The starting design is an antibody Fv modelled against ribosomal silencing factor RsfS from Alphaproteobacteria. Its heavy chain (HC) makes most of the contacts, with the light chain (LC) helping at one edge.

Target: MKNQNKIRELGNKERAIDIKDLVLSCLDRDKAEDVTLIDLEGKADFAHFMVVASGRSTRHVNSLAEKILADIKNEGFGGVGVEGMKEGNWVLIDALDVVIHIFIPEVRENYNIEKMWNFTLPVERTEA

Starting design: VH: QVQLQQSGAEVKKPGSSVKVSCKASGGGISNLIISWVRQAPGQGLEWMGGIIRIYRYPNYAQKFQGRVTITADESTSTAYMELSSLRSEDTAVYYCAQLDLRYFPLDYWGKGTLVTVSS VL: SYVLTQPPSASGTPGQRVAISCSGSNSNIGSNGAHWYQQLPGAAPKLLIYSNNNRPSGVPDRFSGSNSGTSASLAISRLQSEDEADYYCAALDDSLRSFVFGGGTKVTVL

Predicted complex (target, then binder):
Amino acid sequence: MKNQNKIRELGNKERAIDIKDLVLSCLDRDKAEDVTLIDLEGKADFAHFMVVASGRSTRHVNSLAEKILADIKNEGFGGVGVEGMKEGNWVLIDALDVVIHIFIPEVRENYNIEKMWNFTLPVERTEA
Amino acid sequence: QVQLQQSGAEVKKPGSSVKVSCKASGGGISNLIISWVRQAPGQGLEWMGGIIRIYRYPNYAQKFQGRVTITADESTSTAYMELSSLRSEDTAVYYCAQLDLRYFPLDYWGKGTLVTVSS
Amino acid sequence: SYVLTQPPSASGTPGQRVAISCSGSNSNIGSNGAHWYQQLPGAAPKLLIYSNNNRPSGVPDRFSGSNSGTSASLAISRLQSEDEADYYCAALDDSLRSFVFGGGTKVTVL
């Protein structure tokens, strides 16, 4: 049986840039608001990029998420996880190399997503 | 509203391993981070580690690094904590708890799982 | 040993005010605030106070929290017999990249 608990394996930075550009293009096309790109190099190692955006309503948040999922699938990037679609207040899309958070604005103000980086510290591995 | 249901009590011999489960229901994305906390009889609370469920990305307290493995199965909304090379001092109640992302308290707790390590 | 320092015990009679101190550092309470948990005998811990002085819905207003610098305090006013429990302070620690607890304070109602 496959072990769904395997350690997270990221693609290279070039692949991550392709996914990131696809996601940003989708968000721009469908009029997402307050789009923030965070390059995680030197900050966290669970992804290469984090994208944070707002939708105007729960319906808009869900629509943005659906379109991102469809675009990722159409470009052949697999292995995408999603949480929060039923409520639409906060949707998380995990595309491994890129993680995307889409909020309605009042929920976005309440959550400290940036602090999550400090909690997700690297496994103790030193080469020097 | 998050509810955390833990697996039942276990009796283990020294040198073996134990794997405790924590099934999350309700709360949706608010149960994104599940932590594990233990409490030996008559002792205080001790954070062991946690996991960002959807990323399957664990973080371990230094004391337990190398002996603890925290995992998640998103198809069943279940987190697991496995502690290896058990000793008698590992006898404790093991709790899972949801870490809230607003102010980072351990907000909702499971009822705990007693693990007894004896010869 | 515990990263946060609490007295091991405190006591009072019904109606009195009991305060519990918690001493930390800049990397925990100073940066992130303190949380407080009540643990009744045989039960899981329950969140009483988060981020220094916020009370979750359902927690009586006789429980209050405060902080000063790297230290925090839980106050129980109008002490009742059901408040007899262990109380823990806790915080996220930026330096340890961990959640940390105090050693707990056993409150006895005389």

Numbering is sequential along each chain, and residues without HC or LC belong to the target. HC CDR-H1 and CDR-H2 cover a strand surface around E83, W90 and L92, while CDR-H3 lies against N110, Y111, N112 and K115.

All structures and binding changes here are computed predictions, not observations. Each variant is compared with the template, the best design so far.

## LC S98A

Would LC S98A be a gain or a loss for binding? The serine has no steady target contact.

Neither, by prediction, so the template stays. LC A98 only grazes F119, suggesting that this small side chain contributes little.

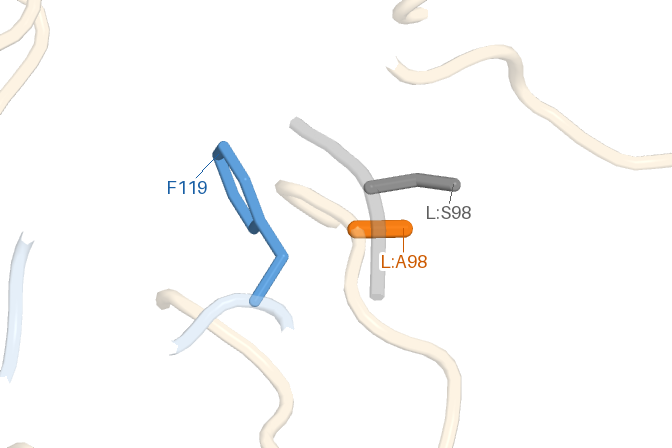
LC S98A near target F119, with the old side chain gray, the new one orange and target residues blue. Here and below, any dashes link polar atoms that lie close in one sampled model; some don't hold up in repeat predictions, and the text doesn't count them.

## HC I29K, HC R102E, LC P56Q

Can I order these three changes without worrying about binding? HC I29 rests on E83, W90 and L92, HC R102 on N110 and Y111, and LC P56 has no stable contact.

No, binding is predicted to drop, and the template stays. The model finds no reliable pose. Putting charge on a greasy patch or reversing the charge at HC 102 could each be responsible.

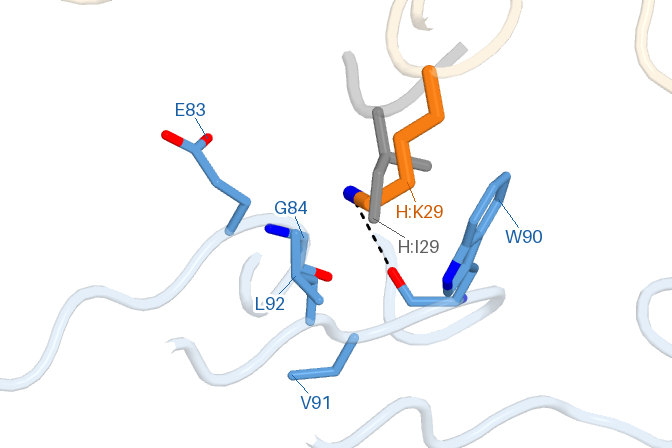
HC I29K with target E83, W90 and L92.

## HC Y57E, HC L101V

How does this pair change binding? HC Y57 hydrogen-bonds to D45 and lies against F46 and T120. HC L101 touches W90 and Y111 and shares a backbone hydrogen bond with N112.

It erodes predicted binding and is dropped. HC E57 touches F46 and L121 but loses D45, while HC V101 adds M116 but loses the backbone bond. A carboxylate near acidic D45 may be unwelcome, though neither change is isolated.

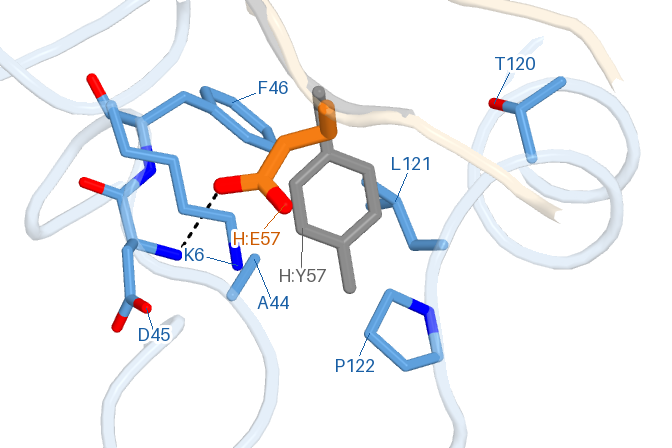
HC Y57E with target D45, F46 and L121, the earlier binder overlaid on the new pose.

## HC Y55L, HC R56N, HC L101V

Is binding gained or reduced with this trio? HC Y55 contacts R8, F46, L92, D94 and V99 and hydrogen-bonds to H101. HC R56 grazes K6, and HC L101 meets W90, Y111 and N112.

Gained, the model predicts, and this becomes the template. In a shifted pose, HC L55 hydrogen-bonds to R8 through its backbone and touches F46, D94 and W117. HC N56 brushes I7, and HC V101 adds M116 while retaining the N112 bond. Leucine may fit this partly nonpolar hollow better, but the three changes share the credit.

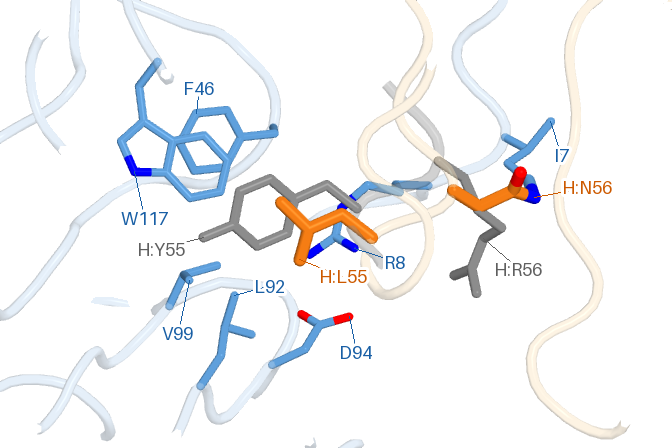
HC Y55L and R56N with target I7, R8, F46, D94 and W117.

## HC R53K, HC P58R, HC R102Q

Would these changes be a gain or a loss? HC R53 now barely reaches E83, HC P58 has no steady contact, and HC R102 leans on N110 and Y111.

A large predicted loss, so the template stands. The pose shifts, leaving HC K53 without a partner, HC R58 grazing N5 and W117, and HC Q102 grazing E87 and N89. HC I54 loses V82 and E83, and HC L55 its R8 bond, so the harm appears to spread along CDR-H2.

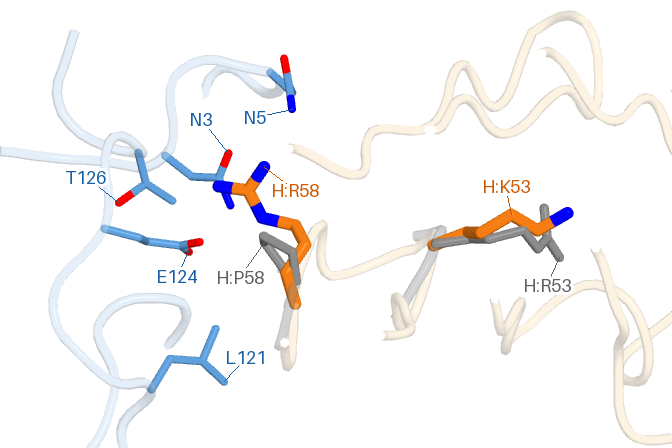
HC P58R and R53K with target N5, L121 and E124, the earlier binder overlaid on the new pose.

## HC G28A

Can I order HC G28A without losing binding? The glycine only skims E83.

Yes, predicted binding holds about steady, and the template stays. Alanine skims E83 too, so the extra methyl seems to find little to grip.

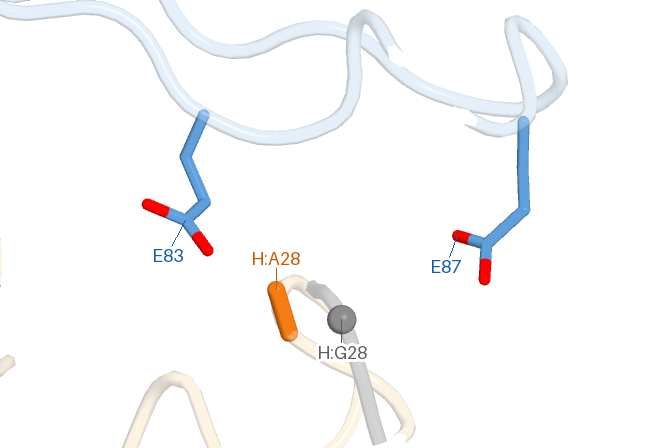
HC G28A near target E83 and E87.

## HC R102N

What does HC R102N do to binding? The arginine lies along N110 and Y111.

It erodes binding in the model and is not kept. The binder takes a different pose, with HC N102 hydrogen-bonded to N89. A short, neutral amide probably lacks the reach or charge that the original site favors.

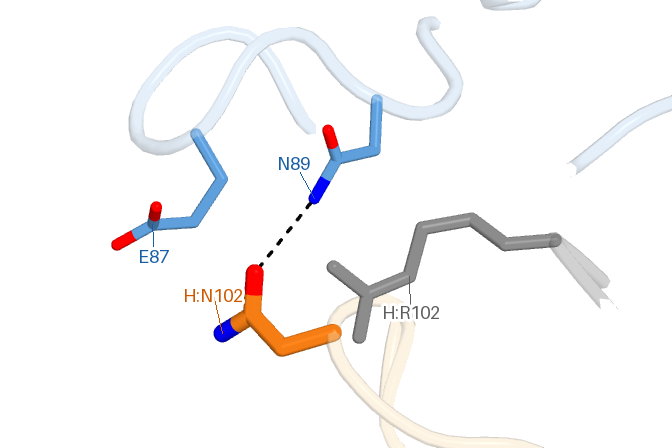
HC R102N with target E87 and N89, the earlier binder overlaid on the new pose.

## HC G50A, HC V101L, HC R102K

Is binding gained or reduced here? HC G50 has no stable contact, HC V101 meets W90, Y111, M116 and the N112 backbone, and HC R102 meets N110 and Y111.

Gained, by prediction, making this the template. HC A50 still has no steady contact, and the restored HC L101 retains all those partners except M116. HC K102 touches N110 and hydrogen-bonds to the E109 backbone, though LC D94 loses its salt bridge to K115. Lysine preserves a long, positive side chain, which may help, but its share is unknown.

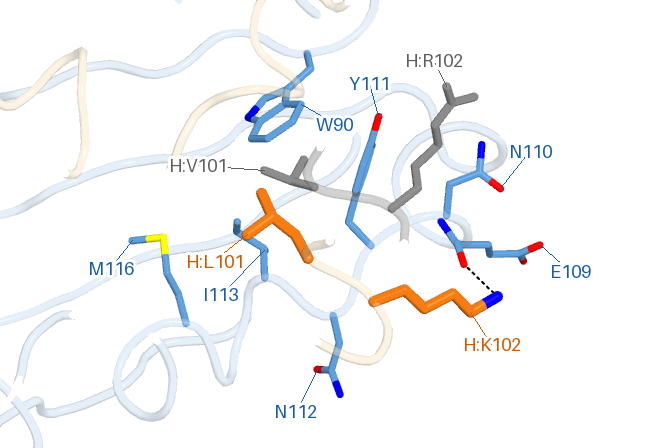
HC V101L and R102K with target W90, E109, N110, Y111 and N112.

## LC L92F

Would LC L92F be a gain or a loss? The leucine sits against F119.

A predicted gain, and it joins the template. LC F92 covers both N118 and F119, probably because its ring offers a broader face to the helix. Elsewhere HC I52 gains M116, while HC I33 loses M116 and HC L32 loses W90.

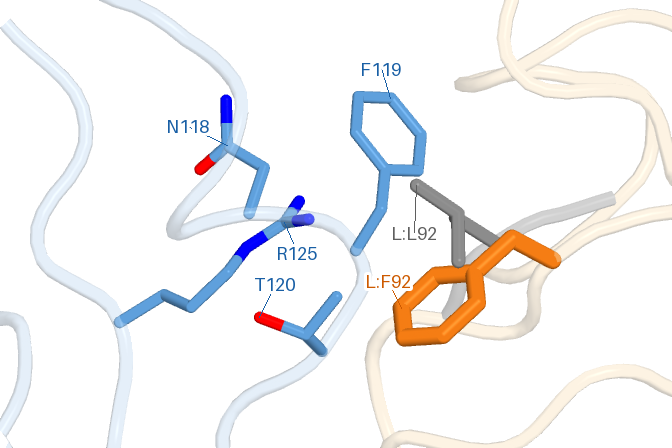
LC L92F with target N118 and F119.

## HC F104R

Can I safely order HC F104R? The phenylalanine nestles among N112, K115, M116 and F119.

No, predicted binding falls sharply, and the template stays. The pose changes, and HC R104 holds no steady contact. A positive charge likely suits neither the nonpolar M116 and F119 nor the positive K115.

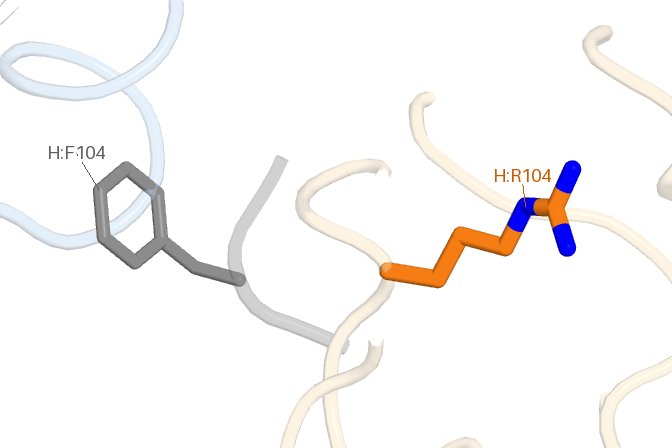
HC F104R, with the earlier binder overlaid on the new pose and no target residue drawn.

## HC I29L, HC P58A

How does this pair affect binding? HC I29 touches E83 and W90, while HC P58 has no lasting contact.

It boosts predicted binding, and both changes enter the template. HC L29 has the same partners and HC A58 still has none, so the contacts do not explain the gain.

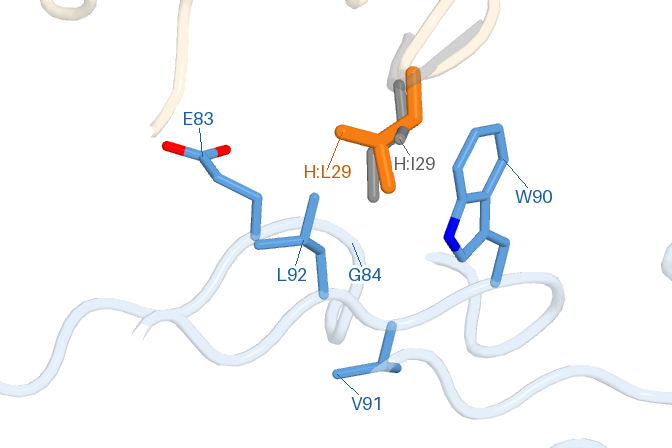
HC I29L with target E83, W90 and L92.

## HC Y57I, HC N59I

Is binding gained or reduced with these two isoleucines? HC Y57 lies against R8, D45 and F46. HC N59 touches L121 and P122 and hydrogen-bonds to the L121 backbone.

Greatly reduced, by prediction, so the template stays. No trustworthy pose emerges. Isoleucine supplies neither a flat ring nor a hydrogen-bonding side chain, and either loss might matter.

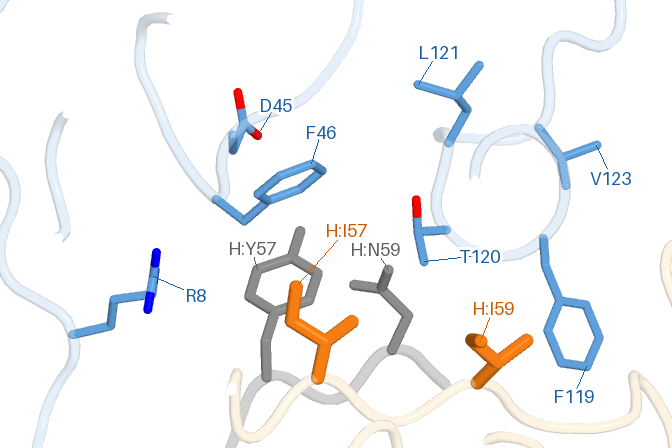
HC Y57I and N59I with target R8, D45, F46 and L121.

## HC L32F, HC I52F, LC D94T

Would these three be a gain or a loss? HC L32 touches L92, HC I52 touches F46 and M116, and LC D94 brushes N118.

A large predicted loss, and none is kept. HC F32 retains L92, HC F52 moves to W117, and LC T94 has no steady partner. The pose shifts, parting HC L29 from E83, HC L55 from R8 and HC N59 from L121. The rings may be too bulky here.

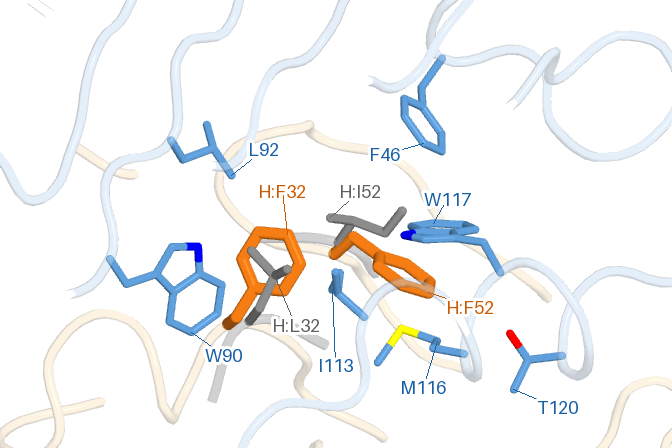
HC I52F and L32F with target F46, L92, M116 and W117.

## HC I52D, HC A58N, HC F104Y

Can I order this set without worrying about binding? HC I52 rests on F46 and M116, HC A58 has no steady contact, and HC F104 meets N112, K115, M116 and F119.

No, binding is expected to drop steeply, and the template stays. In a shifted pose, HC D52 and HC N58 merely graze T120. HC Y104 hydrogen-bonds to the N112 backbone but loses F119. Aspartate on a nonpolar patch is a plausible cause, though it is not tested alone.

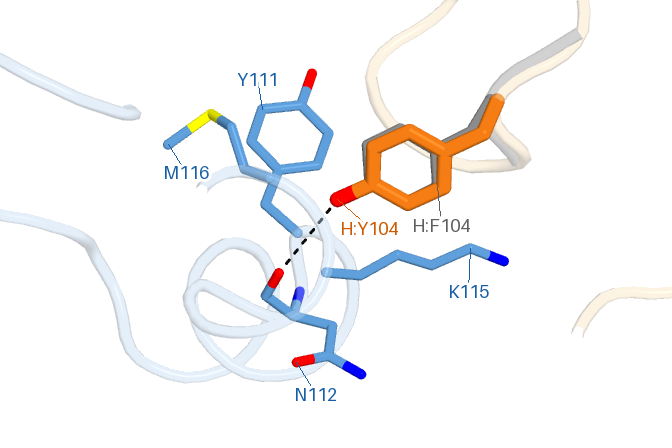
HC F104Y with target N112, K115 and M116, the earlier binder overlaid on the new pose.

## What the target favors

The best design carries HC I29L, G50A, Y55L, R56N, P58A and R102K, plus LC L92F. It is predicted to bind far better than the start, with a confidently modelled interface.

Final design: VH: QVQLQQSGAEVKKPGSSVKVSCKASGGGLSNLIISWVRQAPGQGLEWMGAIIRILNYANYAQKFQGRVTITADESTSTAYMELSSLRSEDTAVYYCAQLDLKYFPLDYWGKGTLVTVSS VL: SYVLTQPPSASGTPGQRVAISCSGSNSNIGSNGAHWYQQLPGAAPKLLIYSNNNRPSGVPDRFSGSNSGTSASLAISRLQSEDEADYYCAAFDDSLRSFVFGGGTKVTVL

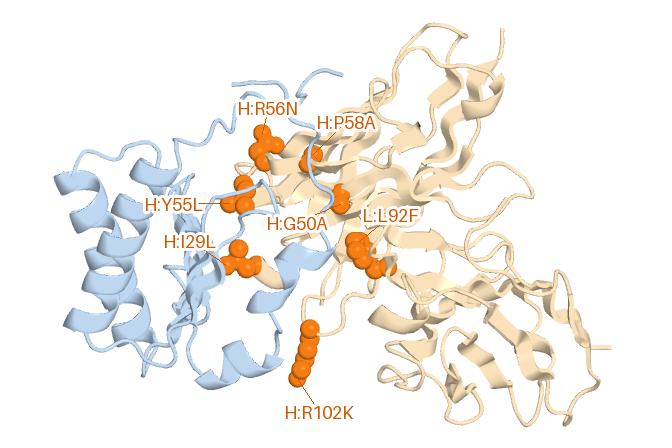
The final complex, target pale blue and binder pale orange, with side chains that differ from the start as orange spheres.

The predictions favor aliphatic side chains at HC 29, 32, 52, 55 and 101, covering F46, W90, L92, Y111 and M116. They favor phenylalanine at HC 104 and LC 92, both against F119. Around this core, they favor tyrosine at HC 57 beside D45 and F46, asparagine at HC 59 for the L121 backbone, and a long, positive side chain at HC 102 near E109 and N110.

They disfavor arginine at HC 104 and asparagine at HC 102. On weaker evidence from combined changes, they also disfavor charge at HC 29, 52 or 57, bulky rings at HC 32 and 52, and paired isoleucines at HC 57 and 59.